# Side-chain swaps in a minibinder against a Pediococcus reductase

A methionine lies on a strand of this Pediococcus reductase, offering a nonpolar patch among charged neighbors. A 91-residue helical minibinder is modelled against it.

Target sequence: MLIRYSESNRKVTMGILSFMDGLSNMELINKTIDIFSENDNKLIYLQKNNDQFIGVALVIIDNNCVILDRMAFIPNENTVYNQNDILRSLQSIYPHKRLMGSLKTASVLERFEMSQNHEE

Starting binder: MSELEELIEKLFRHYRKKFVLIVKDQLKAGERDFSKTEESMEKHFEDELLRVYEDLGVEPTPEVIEAIMKEFRKILEEAIEEVEEEAEEEE

Every effect on binding described here is a computed judgment of a predicted structure, and neither structures nor outcomes are measured. Each variant is compared with the template, the best design so far.

## Ile22Tyr and Glu48Ile

What happens with Ile22Tyr in the binder's first helix and Glu48Ile in its second?

Prediction: A large loss. In the template, Ile22 rests against target Asn64 and Arg98, while Glu48 hydrogen-bonds to the backbone of target Leu103. An isoleucine side chain cannot make that bond, but the variant has no reliable placement, and either swap could be responsible.

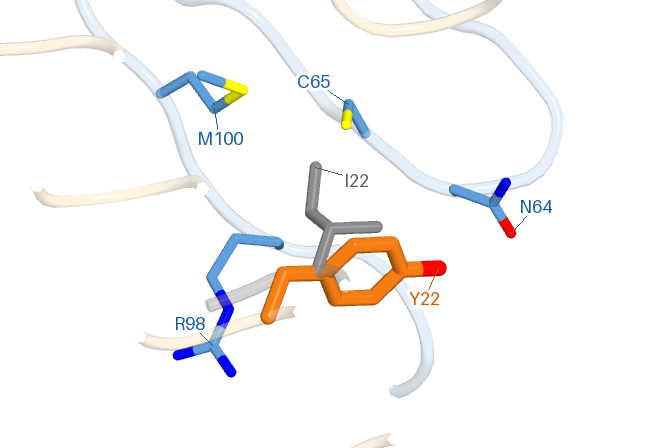
Ile22Tyr, with the old side chain gray, the new one orange, and target Asn64, Cys65, Arg98 and Met100 blue. Throughout, dashed lines are the polar contacts of just the one model drawn; only those that persist from model to model count as bonds in the text.

## Lys10Leu and Leu21Phe

How does the first helix take Lys10Leu with Leu21Phe?

Prediction: The pair is expected to reduce affinity sharply. Binder Lys10 originally just grazes target Leu103, and Leu21 lies against target Arg98. The ring may fit poorly there, though the modelled complex is too uncertain to tell.

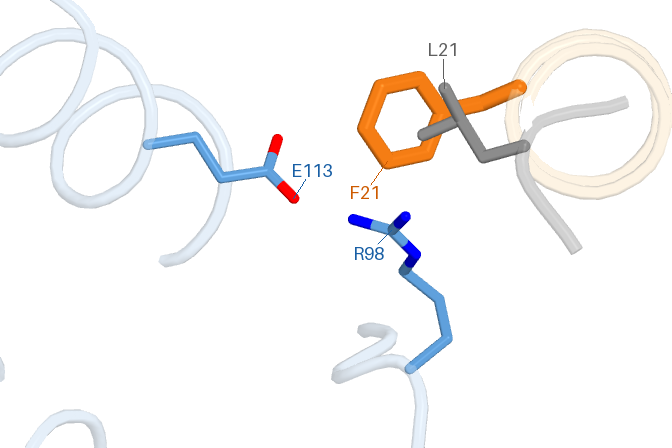
Leu21Phe beside target Arg98 and Glu113.

## Ser2Thr

Does Ser2Thr, in the binder's opening loop, matter?

Prediction: It is neutral. Neither side chain keeps contact with the target, which probably explains why the extra methyl changes little. Ser2 stays.

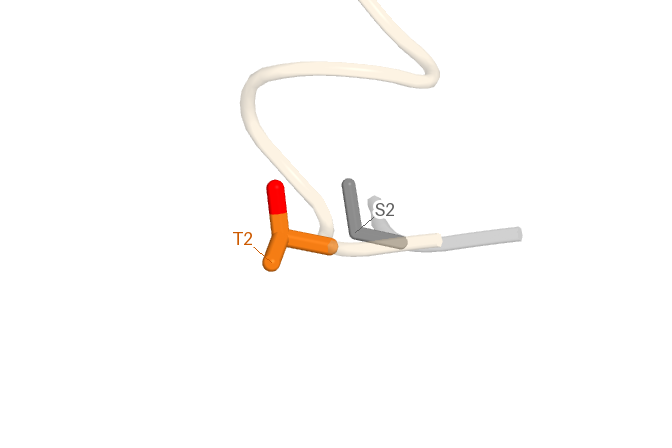
Ser2Thr, with no target residue close enough to draw.

## Leu21Phe and Glu48Lys

What if Leu21Phe accompanies a charge reversal, Glu48Lys?

Prediction: A large loss, with no dependable binding geometry. The swaps alter the residues that meet target Arg98 and Leu103. Lysine cannot accept a backbone hydrogen bond as glutamate can, but its effect is not separated from the ring's.

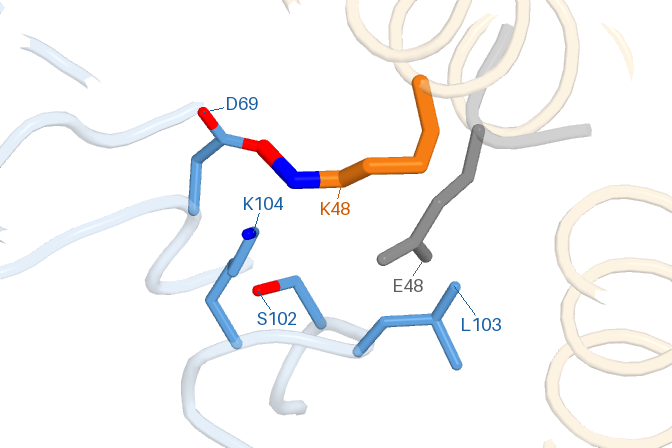
Glu48Lys near target Asp69, Ser102, Leu103 and Lys104.

## Tyr15Asn and Asp25Ile

How do Tyr15Asn and Asp25Ile fare in the first helix?

Prediction: Together they are strongly deleterious, leaving the binder's position unresolved. Binder Tyr15 normally covers target Met100, and Asp25 forms a salt bridge with target Arg98. Losing either the ring or the charge could be costly.

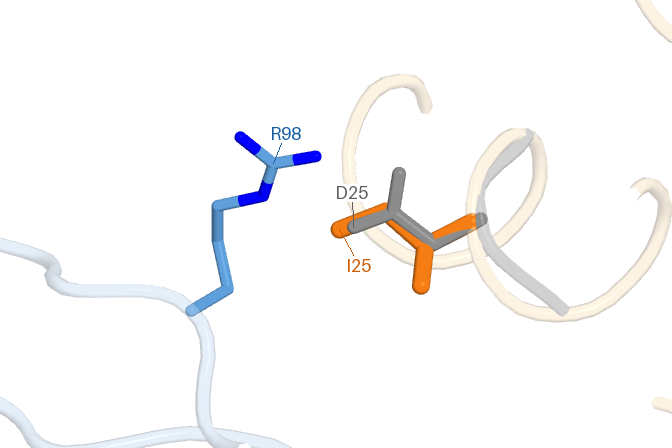
Asp25Ile and target Arg98, with the variant laid onto the template's pose.

## His44Asn

What does His44Asn do in the second helix?

Prediction: It is expected to reduce affinity greatly. Binder His44 hydrogen-bonds to target Asp62 and leans on Ile67, whereas the variant finds no convincing fit. Asparagine can also hydrogen-bond, so histidine's reach and ring surface probably matter.

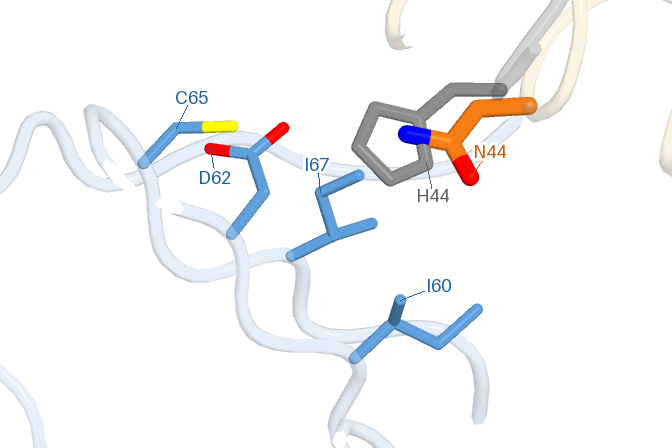
His44Asn among target Ile60, Asp62, Cys65 and Ile67.

## Asp25Glu and Gln26His

What follows from the neighboring swaps Asp25Glu and Gln26His?

Prediction: A large loss. The template pairs Asp25 with target Arg98 and hydrogen-bonds Gln26 to target Asn64, but the variant cannot be placed reliably. Keeping the negative charge is apparently insufficient when both side chains change shape.

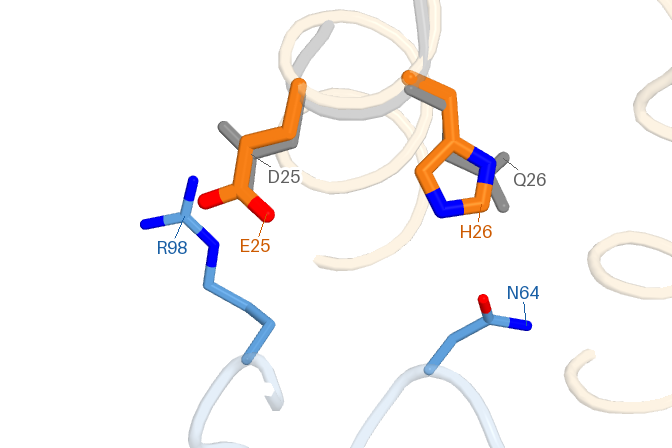
Asp25Glu and Gln26His laid onto the template's pose, near target Asn64 and Arg98.

## Arg51Glu

How does the second helix respond to Arg51Glu?

Prediction: Affinity is expected to stay about level. Binder Arg51 pairs with target Asp69 but sits near positive Arg70. Glutamate instead bridges to target Arg70 and Lys104 while facing negative Asp69. Other contacts shift too, and the trades seem to cancel. Arg51 stays.

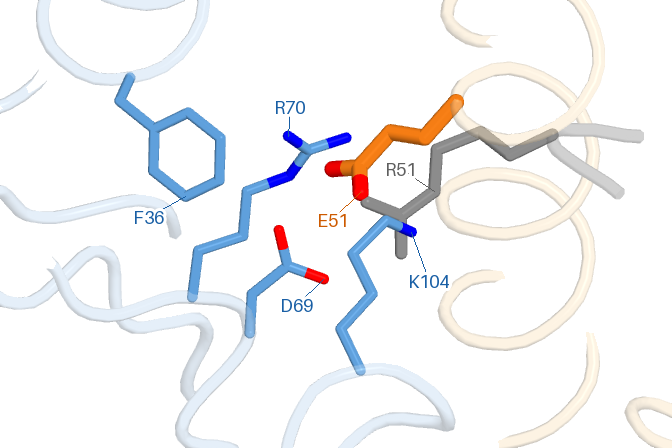
Arg51Glu with target Phe36, Asp69, Arg70 and Lys104.

## His14Ser and Asp25Ile

What comes of combining His14Ser with Asp25Ile?

Prediction: The combination is strongly deleterious, and no clear docking emerges. Binder His14 originally sits on target Gly101 and hydrogen-bonds to its backbone. Serine may be too short for this, while isoleucine cannot keep the salt bridge to target Arg98.

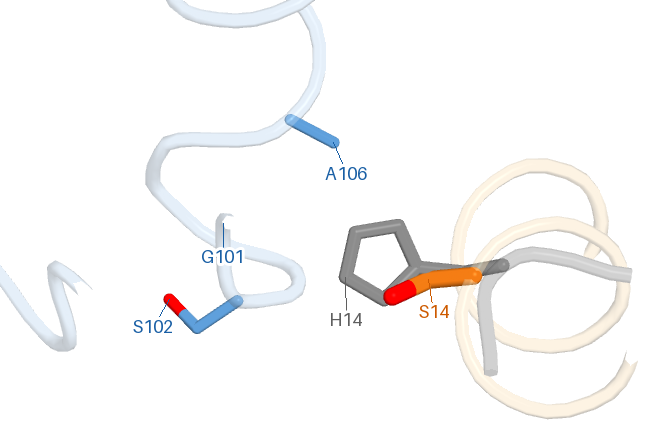
His14Ser near target Gly101, Ser102 and Ala106.

## Glu48Asp

What does shortening an acid through Glu48Asp do?

Prediction: A gain. Aspartate retains the contacts with target Ser102 and Leu103, including the backbone hydrogen bond, despite lying near negative Asp69. Binder Arg51 now rests against target Leu103 and Lys104, and binder Lys10 bonds to target Ser107, though Gln26 releases target Asn64. The shorter side chain may let the helix settle more snugly. This variant becomes the template.

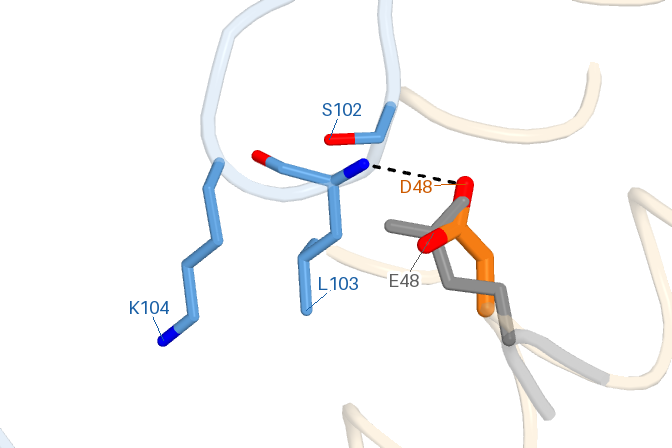
Glu48Asp beside target Ser102, Leu103 and Lys104.

## Leu21Lys

How does this template take Leu21Lys?

Prediction: The swap is strongly deleterious. Leucine offers target Arg98 an uncharged surface, whereas lysine brings a like charge close to both that arginine and binder Lys18. Repulsion is plausible in this setting, but there is no trustworthy structure to confirm it.

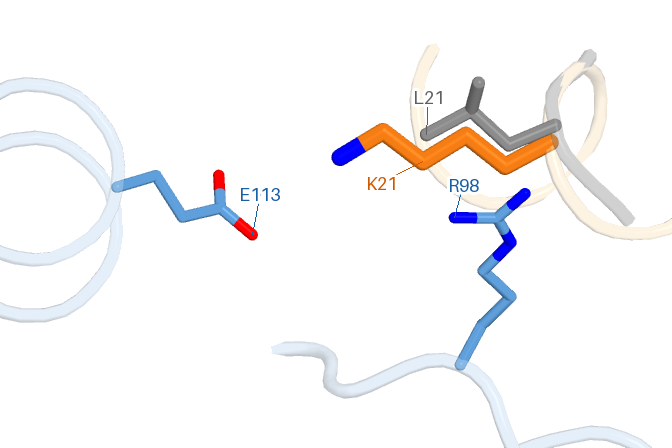
Leu21Lys laid onto the template's pose, near target Arg98 and Glu113.

## His14Asn

What changes with His14Asn in the first helix?

Prediction: It is expected to reduce affinity. Asparagine keeps the backbone hydrogen bond to target Gly101 but gives up histidine's packing against target Met100, Gly101 and Ala106. Although contacts also shift elsewhere, this suggests that the ring's surface contributes.

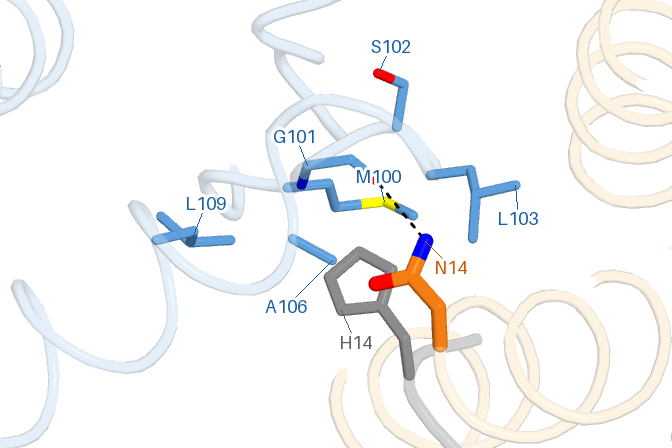
His14Asn among target residues including Met100, Gly101 and Ala106.

## Leu21Lys and Lys24Gln

What if Leu21Lys comes with Lys24Gln, preserving the binder's net charge?

Prediction: A large loss. Binder Lys21 lies against target Arg98, their positive charges close, while position 24 makes no lasting contact before or after. Binder Lys18 also loses its backbone bond to target Leu99. Removing the charge at 24 apparently leaves the local repulsion unrelieved.

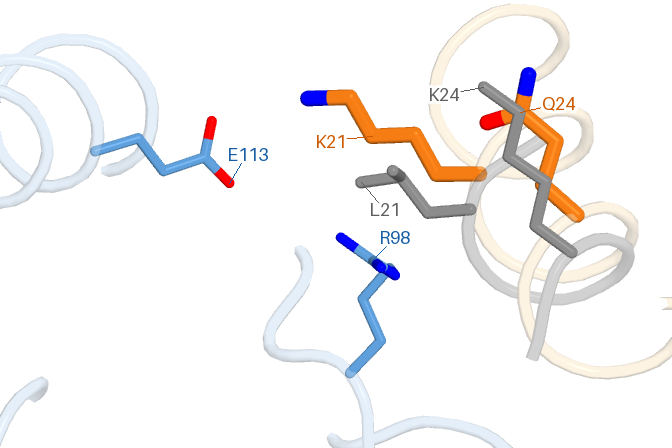
Leu21Lys and Lys24Gln with target Arg98 and Glu113.

## Leu21Tyr

How does an uncharged ring, Leu21Tyr, compare with the template?

Prediction: Affinity is expected to fall steeply. Leucine's contact with target Arg98 gives way to an ill-defined complex. Along with the phenylalanine variants, this suggests that aromatic bulk suits the position poorly.

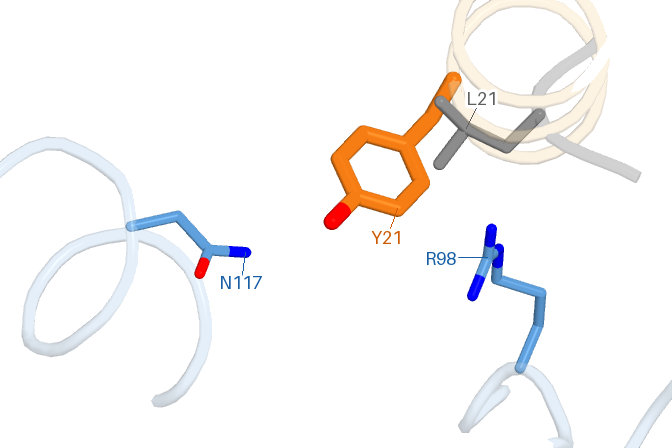
Leu21Tyr near target Arg98 and Asn117.

## Lys18Tyr and Leu21Lys

What happens with Lys18Tyr and Leu21Lys, one helical turn apart?

Prediction: The pair is expected to enhance affinity greatly. Binder Lys18 originally touches target Met100, bonds to the Leu99 backbone and forms a salt bridge with Glu113. Tyr18 lies against target Met100 and Glu113 and hydrogen-bonds to the latter. Binder Lys21 takes over the salt bridge while still touching target Arg98.

Since Leu21Lys alone is a predicted loss, its effect depends on its neighbor: replacing Lys18 may free target Glu113 to balance the new charge. Tyrosine's own share is not isolated. Both swaps enter the template.

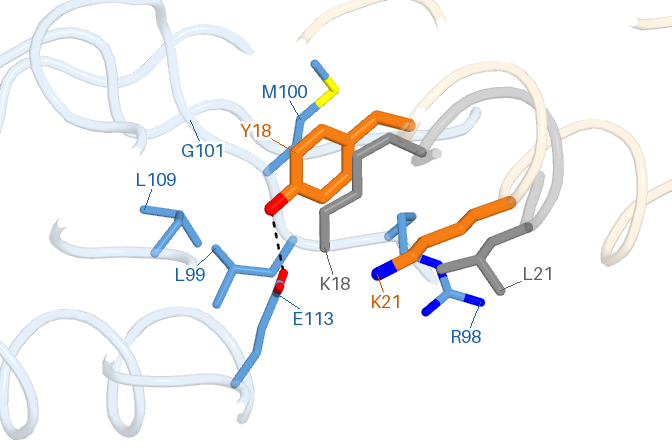
Lys18Tyr and Leu21Lys among target residues including Arg98, Met100 and Glu113.

## Glu85Ala

Does Glu85Ala, in the third helix, make a difference?

Prediction: It is neutral, probably because neither residue steadily engages the target. The template keeps Glu85.

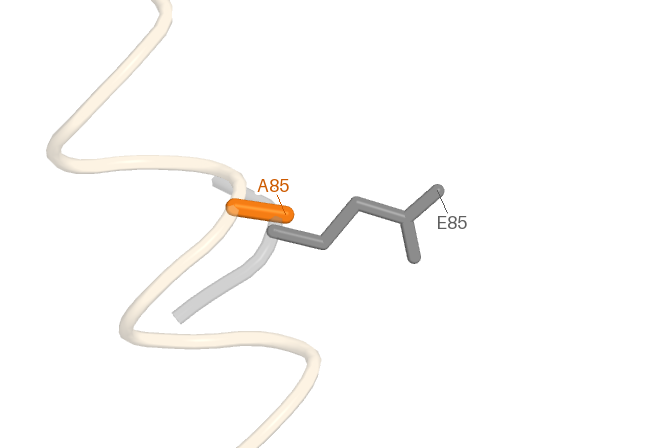
Glu85Ala, with no target residue near enough to show.

## What the target wants

The best design carries Lys18Tyr, Leu21Lys and Glu48Asp. It is a large predicted gain over the start, with a confidently modelled interface.

Final binder: MSELEELIEKLFRHYRKYFVKIVKDQLKAGERDFSKTEESMEKHFEDDLLRVYEDLGVEPTPEVIEAIMKEFRKILEEAIEEVEEEAEEEE

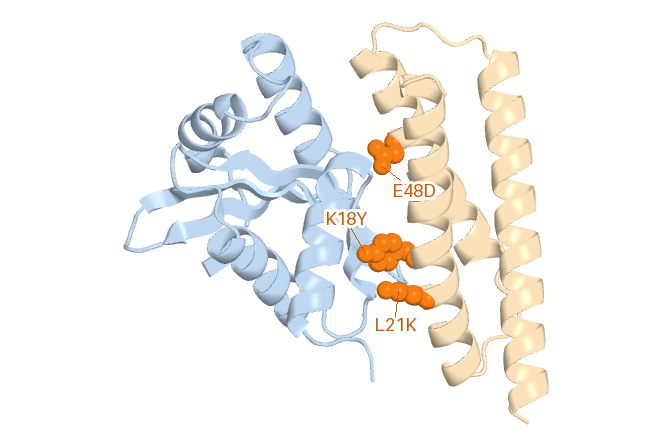
The final complex, with the target pale blue, the binder pale orange and the changed side chains as orange spheres.

On the binder's first helix, the predictions favor Tyr18 over target Met100, combined with Lys21 so that both engage target Glu113. They also favor histidine at 14, which supplies packing and a backbone hydrogen bond at target Gly101. Tyr15 on target Met100, and Ile22 and Asp25 at target Arg98, look worth keeping, although they are changed only in pairs. Leu7 and Leu11 give target Leu103 a nonpolar partner but are untested.

On the second helix, the predictions favor histidine at 44, against target Asp62 and Ile67, and a short acid at 48 for the backbone of target Leu103. Position 51 faces mixed charges and tolerates arginine or glutamate.

They argue against shrinking either histidine, placing an aromatic ring at 21, or adding Lys21 while Lys18 remains. A positive charge beside target Arg98 appears to need an acidic partner of its own.